The starting design was an antibody Fv that settled into no reliable pose on its target, a bacterial sulfurtransferase of the TusA family. All structures were generated by modeling, and the effects on binding were predicted from them, not measured.

Target: MKHDYEIDTFGLSCPVPIMKVAEEFKNIPEGSVLKVVASDEGIVEDLKSYCKKTNHEFLSYEISLPEYIVYVKK

Starting design: VH: QVQLVQSGAEVKKPGASVKVSCKASGYTFTGSPINWMRQAPGQGLEWMGWIIPKNGGTTYADKFQGRVTFTLDTSISTAYMELSRLRSDDTAVYYCARPRSFGSTVALGKWGQGTLVTVSS VL: DVVMTQSPLSLPVTLGQPASISCRSSQSLLVSQGFSFLHWYLQKPGQSPQLLIYLGRLQAWGVPDRFSGSGSGTDFTLKISRVEAEDVGVYYCMQSLQLPFTFGQGTKLEIK

Predicted structure:
Amino acid sequence: MKHDYEIDTFGLSCPVPIMKVAEEFKNIPEGSVLKVVASDEGIVEDLKSYCKKTNHEFLSYEISLPEYIVYVKK
Amino acid sequence: QVQLVQSGAEVKKPGASVKVSCKASGYTFTGSPINWMRQAPGQGLEWMGWIIPKNGGTTYADKFQGRVTFTLDTSISTAYMELSRLRSDDTAVYYCARPRSFGSTVALGKWGQGTLVTVSS
Amino acid sequence: DVVMTQSPLSLPVTLGQPASISCRSSQSLLVSQGFSFLHWYLQKPGQSPQLLIYLGRLQAWGVPDRFSGSGSGTDFTLKISRVEAEDVGVYYCMQSLQLPFTFGQGTKLEIK
Repeated sequence: MKHDYEIDTFGLSCPVPIMKVAEEFKNIPEGSVLKVVASDEGIVEDLKSYCKKTNHEFLSYEISLPEYIVYVKK
Repeated sequence: QVQLVQSGAEVKKPGASVKVSCKASGYTFTGSPINWMRQAPGQGLEWMGWIIPKNGGTTYADKFQGRVTFTLDTSISTAYMELSRLRSDDTAVYYCARPRSFGSTVALGKWGQGTLVTVSS
Repeated sequence: DVVMTQSPLSLPVTLGQPASISCRSSQSLLVSQGFSFLHWYLQKPGQSPQLLIYLGRLQAWGVPDRFSGSGSGTDFTLKISRVEAEDVGVYYCMQSLQLPFTFGQGTKLEIK
């Protein structure tokens, strides 16, 4: 999927990946698409919940083991 | 899907021991701690401790130190909790649970069905 | 040990009305970015506890939108915007900042 920014959270466990996404969102423009690379399968549900809570958009995810890749829009 | 299936109810006399099993499926058993809780009838939840399947490391809550032992059989993805020198106030439902995410000690997202242990003379 | 204090301990509510449950910790549970090591569980009659809210504010999978968590640091609130019959049970908060993990006393929600 086309994206504007990427962060790599591979090898990190909850809650560190979601914390890094929250911090990155402070630093990118409104409307940006962020690609999140993780090894923690919980990141998909975490980002769905985070986007709902913060009125951001969960776009899609893909699984390419050992990676979980999630796309979210600020 | 992640499941934790516990052994059946037990009736014990004071002074005896009980061993409760917790069989895991649907995930990599070595990825998450197995936590043990108990709940006396009509009471709240109490954390007893945990075991880390990766290295066998254990932590016991002080109240249970010296009476409880957690063990593993990784060949069958099963954790065990053994409580010795049982008293009537050990009557409770015992639960195993794991965190919702691999390698995390955050929220306990997956719980076993519980095992009633009744201690009576 | 971190002491968790819930209020109220008994919560009779009318169907369709909001409900609010408070949880206070003896020390800060704050992690970062508004996340806290504070989790909410519902134990329906005869069932194992089920996770509702984690990290203070995130909804677990399958949890209806009427459940929300707020607060950070030491004061936390679970809200149900409109209580339904299936919400009956005992609600617990739990901290996972440090061992031993500790639970609040529980709040029994009943339909009056």

Numbering runs sequentially along each chain. HC and LC mark the binder's heavy and light chains, and unprefixed residues belong to the target. Each trial modified the reference, the best design up to that point.

Trial 1 introduced HC R100F in CDR-H3 and LC F35S in CDR-L1, where no contacts could yet be assigned. The model indicated a weaker interface. The pose stayed uncertain, leaving the cost of removing a charge and relocating an aromatic ring unexplained.

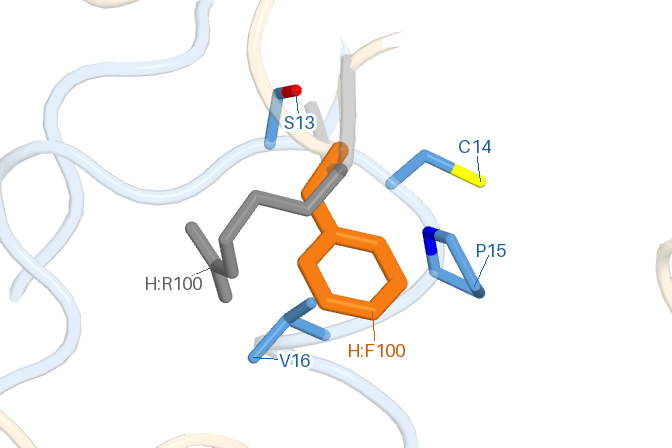
HC R100F near target S13, C14 and P15, with the old binder overlaid on the new pose (old side chain gray, new orange, target blue). Here and below, any dashes link polar atoms that lie close in one sampled model; the discussion ignores those that don't recur across predictions.

Trial 2 tested LC Y54W/W61L, enlarging a framework aromatic and removing one from CDR-L2, neither with known partners. Binding dropped, per the model. No dependable pose emerged to suggest why.

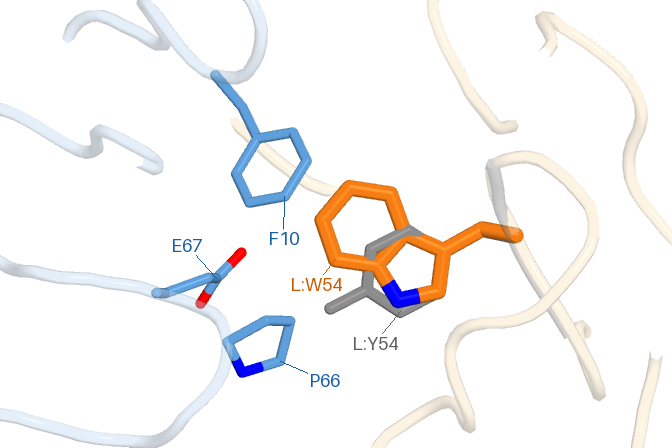
LC Y54W near target F10, P66 and E67, with the old binder overlaid on the new pose.

Trial 3 paired HC S104M in CDR-H3 with LC L58Q in CDR-L2, again without defined contacts. Modeling suggested that the binder lost affinity. Its placement remained unresolved, and the starting design stayed the reference.

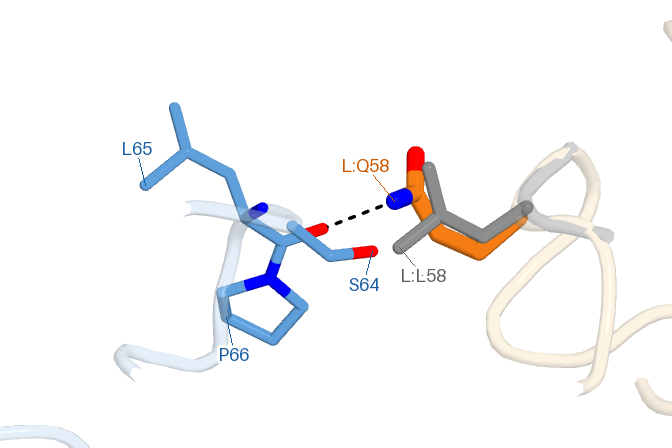
LC L58Q near target S64, L65 and P66, with the old binder overlaid on the new pose.

Trial 4 made HC F102G/V106T, replacing two hydrophobic CDR-H3 residues whose partners were unknown. Predicted affinity increased, and the variant became the reference. A defined pose appeared, with HC G102 grazing E41 and HC T106 against C14. Less bulk or greater flexibility may have let the loop settle, although neither mutation was tested alone.

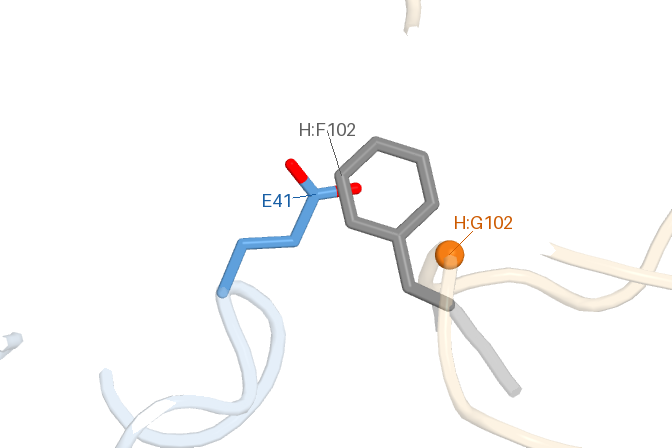
HC F102G beside target E41.

Trial 5 combined HC S101R with LC L55I. The serine had lightly touched C14, D40, E41 and G42, while the CDR-L2 leucine lay against P15. The complex was predicted to be far looser than the reference. The pose became uncertain, perhaps because arginine crowded a narrow site or isoleucine's branching fitted the proline poorly.

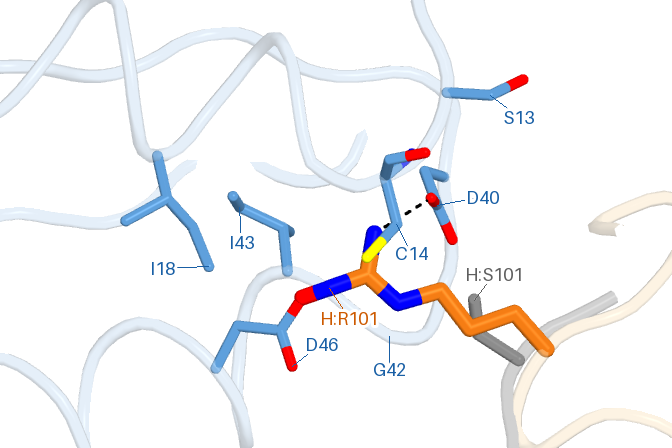
HC S101R among target C14, D40, G42 and D46.

Trial 6 introduced HC R100P/S104F. The arginine had formed salt bridges with E45 and D46, and the serine had brushed C14. Computed affinity came out far behind the reference, with no reliable pose. Proline removed the charge pairing and probably constrained the loop, while phenylalanine may have been too bulky.

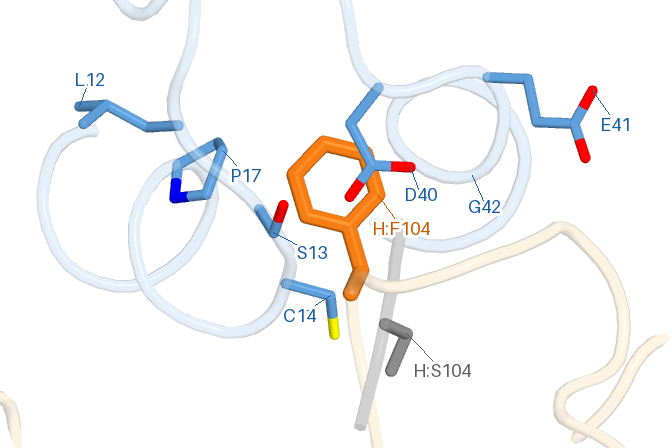
HC S104F near target S13, C14 and D40, with the variant overlaid on the earlier pose.

Trial 7 joined HC S32A, at a CDR-H1 position without persistent contacts, to LC R57F, whose CDR-L2 arginine had rested against K53. The model indicated a much stronger interface, and both mutations were carried forward. LC F57 packed against Y50 and K53, while HC A32 made no lasting contact. Three hydrogen bonds disappeared elsewhere, but HC T106 gained packing with P15, LC F35 with A22 and LC F37 with M19. An aromatic ring plausibly suited this tyrosine and lysine better than another positive charge, though the alanine may have helped indirectly.

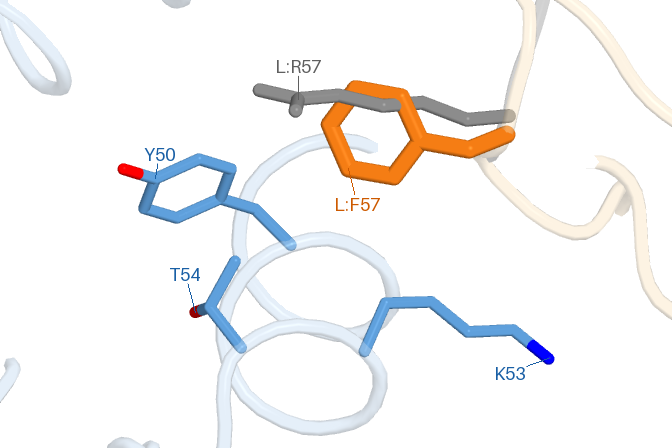
LC R57F beside target Y50, K53 and T54.

Trial 8 tested LC Y54F/L58I. The tyrosine had hydrogen-bonded to D46, and the leucine had covered S49 and Y50 on the same helix. Binding fell sharply, per the model. LC I58 kept those partners, but LC F54 only packed against D46 and S49, and LC F57 lost Y50. The missing hydroxyl was a likely cause, although the altered branching could also have mattered.

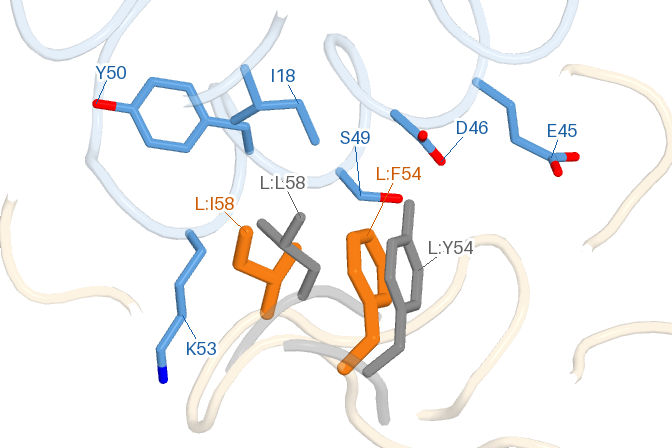
LC Y54F/L58I near target D46, S49 and Y50.

Trial 9 combined HC G102N, where glycine had skimmed D40, with LC L58Y, at the leucine over S49 and Y50. Modeling suggested a large loss of affinity. No dependable pose remained, possibly because one or both sites lacked room for a larger residue.

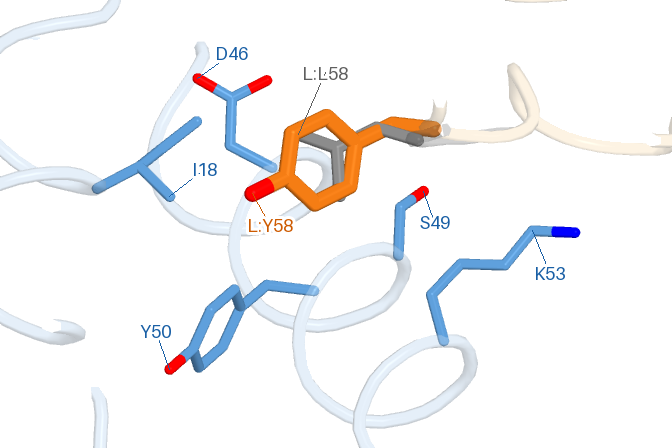
LC L58Y among target I18, S49 and Y50.

Trial 10 made HC R100S/S101I, replacing the arginine paired with D46 and the serine bordering C14, D40 and G42. Predicted affinity decreased. HC I101 packed against E41, but HC S100 found no stable partner. As in trial 6, losing the positive charge beside the acidic patch probably contributed.

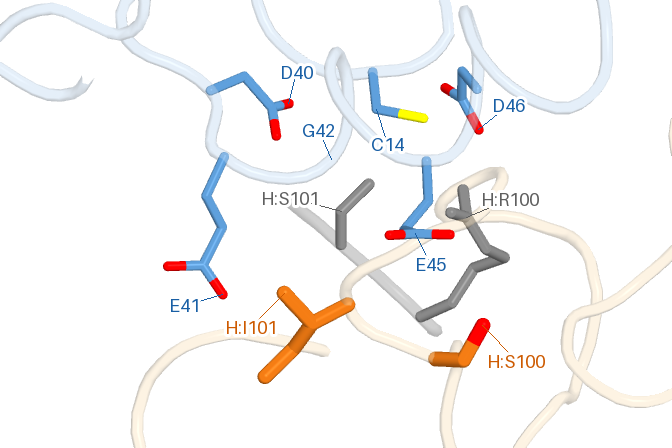
HC R100S/S101I near target E41, E45 and D46.

Trial 11 introduced LC F37M/Y54H. The CDR-L1 phenylalanine had contacted P15 and M19, and the tyrosine had bonded to D46. The modeled complex was about as tight as the reference, which was retained. LC M37 kept only P15, while LC H54 preserved the hydrogen bond. Together with trial 8, this suggested that a polar partner for D46 mattered more than tyrosine itself.

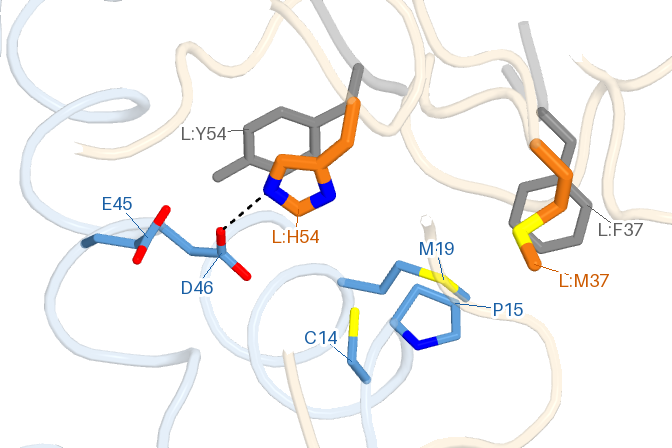
LC F37M/Y54H near target P15, M19 and D46.

Trial 12 paired HC G102S, next to D40, with LC Q59Y in CDR-L2. The glutamine had made a backbone hydrogen bond with S49, hydrogen-bonded to K52 and leaned on K53. Computed affinity came out behind the reference. LC Y59 kept S49 and K53 but merely packed against K52, and HC S102 only brushed D40 and E41. The lost bond, or packing lost elsewhere at P15 and M19, may have been responsible.

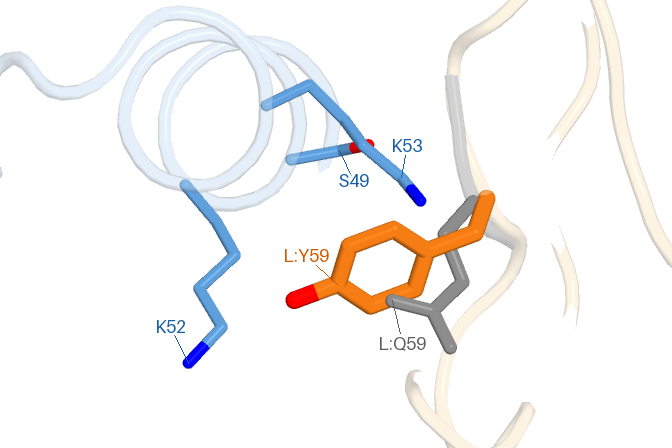
LC Q59Y beside target S49, K52 and K53.

Trial 13 made LC Q33Y/L55N. The CDR-L1 glutamine had lain along helical A22, E23 and K26, and the leucine against P15. The model indicated a much weaker interface. LC Y33 added M19 and a hydrogen bond to E23, but LC N55 scarcely reached P15, and HC T106 also lost its packing there. Reduced nonpolar cover of the proline seemed the likelier cause.

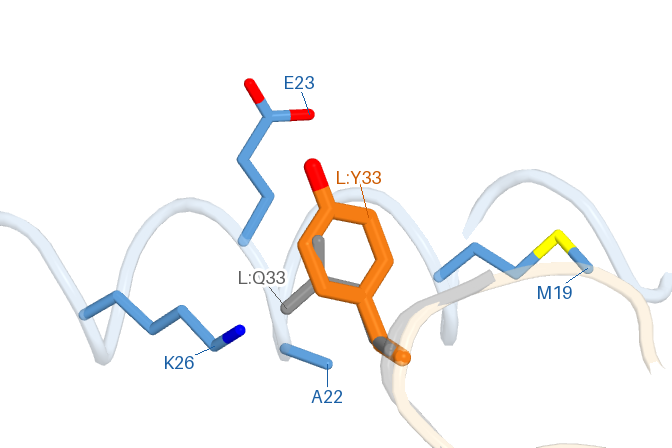
LC Q33Y along target M19, A22, E23 and K26.

Trial 14 tested LC F57E/Q59D, replacing the ring on Y50 and K53 and the glutamine engaging S49, K52 and K53. Binding dropped, per the model. LC D59 formed a salt bridge with K52 but ceased packing against K53, and LC E57 lost Y50. Complementing the lysines' charge apparently did not repay the lost packing.

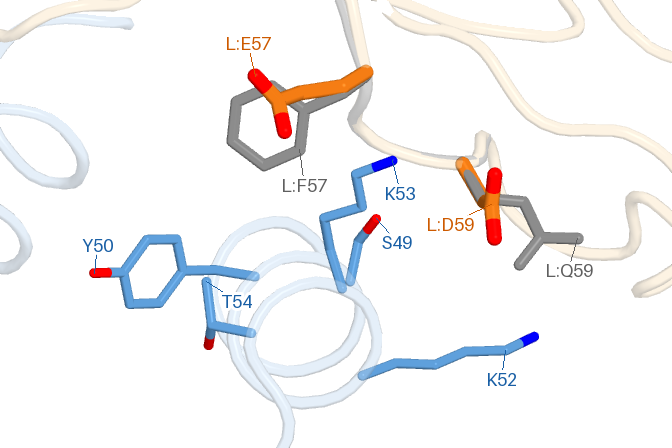
LC F57E/Q59D near target Y50, K52 and K53.

Trial 15 combined HC G103F, at a CDR-H3 glycine grazing S13 and C14, with LC W61K, at a tryptophan resting on E45. Modeling suggested that affinity was roughly retained, and the reference stood. HC F103 only skimmed S13, and LC K61 packed against E45 without a salt bridge. Both positions appeared tolerant.

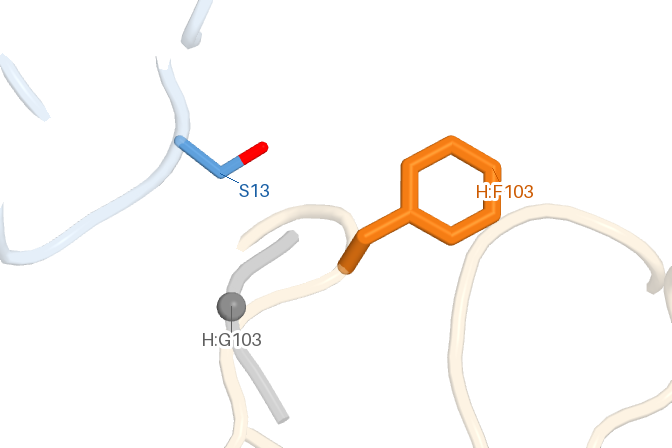
HC G103F near target S13, with the old binder overlaid on the new pose.

Trial 16 introduced LC S32E/Q33Y, where serine had contacted M19 and glutamine A22, E23 and K26. Predicted affinity was essentially maintained, and the variant was not adopted. Both new residues touched M19, but LC F35 lost A22 and LC F37 lost M19, so gains and losses may have canceled.

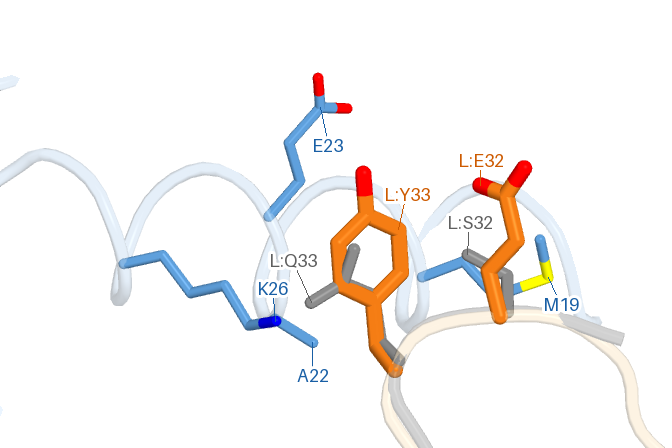
LC S32E/Q33Y along target M19, A22, E23 and K26.

Trial 17 made LC V31I/Q33Y, changing the CDR-L1 valine on M19 and the same helix-facing glutamine. The complex was predicted to be tighter, and the variant became the reference. LC I31 reached P15, while LC Y33 spanned M19, A22, E23 and K26, although some packing was lost elsewhere. The two larger side chains may have shared this surface more effectively, but their effects were not separated.

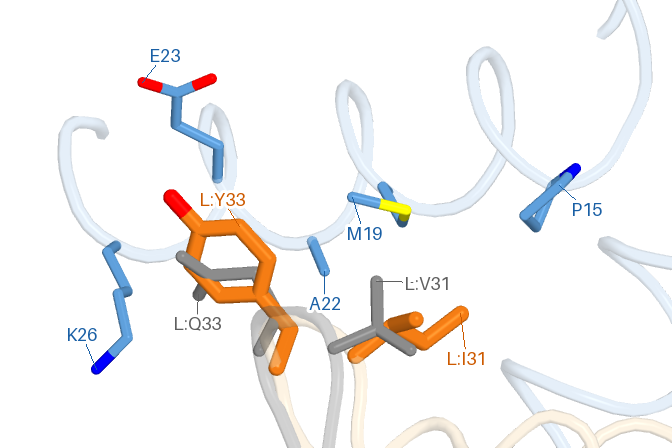
LC V31I/Q33Y near target P15, M19, A22, E23 and K26.

Trial 18 tested LC I31N/S32E, replacing the isoleucine on P15 and a serine now barely reaching M19. Computed affinity came out behind the reference. LC N31 shifted to M19, LC E32 had no steady partner, and the salt bridges from HC R98 to E41 and HC R100 to E45 disappeared. Polar replacements probably suited this nonpolar patch less well.

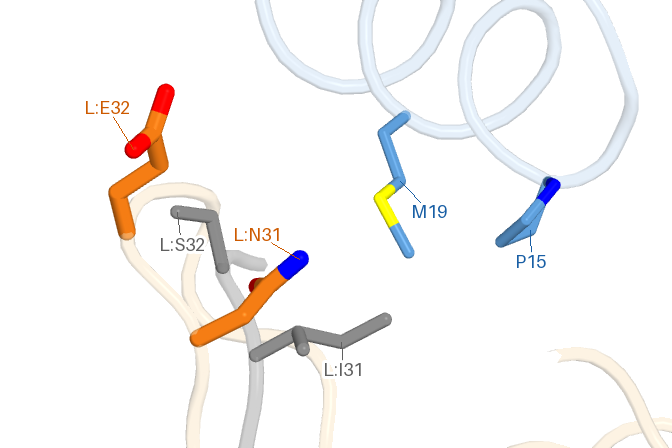
LC I31N/S32E near target P15 and M19.

The best design was that of trial 17, carrying HC S32A/F102G/V106T and LC V31I/Q33Y/R57F. It was predicted to bind far better than the start, with moderate confidence in its interface.

Final design: VH: QVQLVQSGAEVKKPGASVKVSCKASGYTFTGAPINWMRQAPGQGLEWMGWIIPKNGGTTYADKFQGRVTFTLDTSISTAYMELSRLRSDDTAVYYCARPRSGGSTTALGKWGQGTLVTVSS VL: DVVMTQSPLSLPVTLGQPASISCRSSQSLLISYGFSFLHWYLQKPGQSPQLLIYLGFLQAWGVPDRFSGSGSGTDFTLKISRVEAEDVGVYYCMQSLQLPFTFGQGTKLEIK

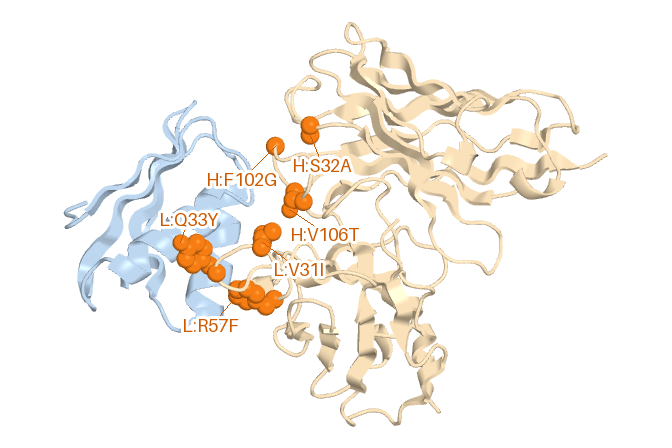
The final complex, with the target pale blue, the binder pale orange and side chains differing from the start as orange spheres.

Overall, the predictions favored nonpolar cover of P15 by LC I31, LC F37 and LC L55, with aromatic LC Y33 and LC F35 on the helix around M19. Along the helix bearing S49, Y50 and K53, they favored aromatic LC F57, aliphatic LC L58 and polar LC Q59, with LC D65 pairing with K52. The acidic E41, E45 and D46 were best met by positive HC R98 and HC R100, plus a hydrogen-bonding tyrosine or histidine at LC 54. Because mutations came in pairs, individual liabilities remained inferences, but the predictions argued against enlarging HC S101 or HC G102, removing HC R100, replacing LC L55 or LC L58, and trading packing for charge beside the target's lysines.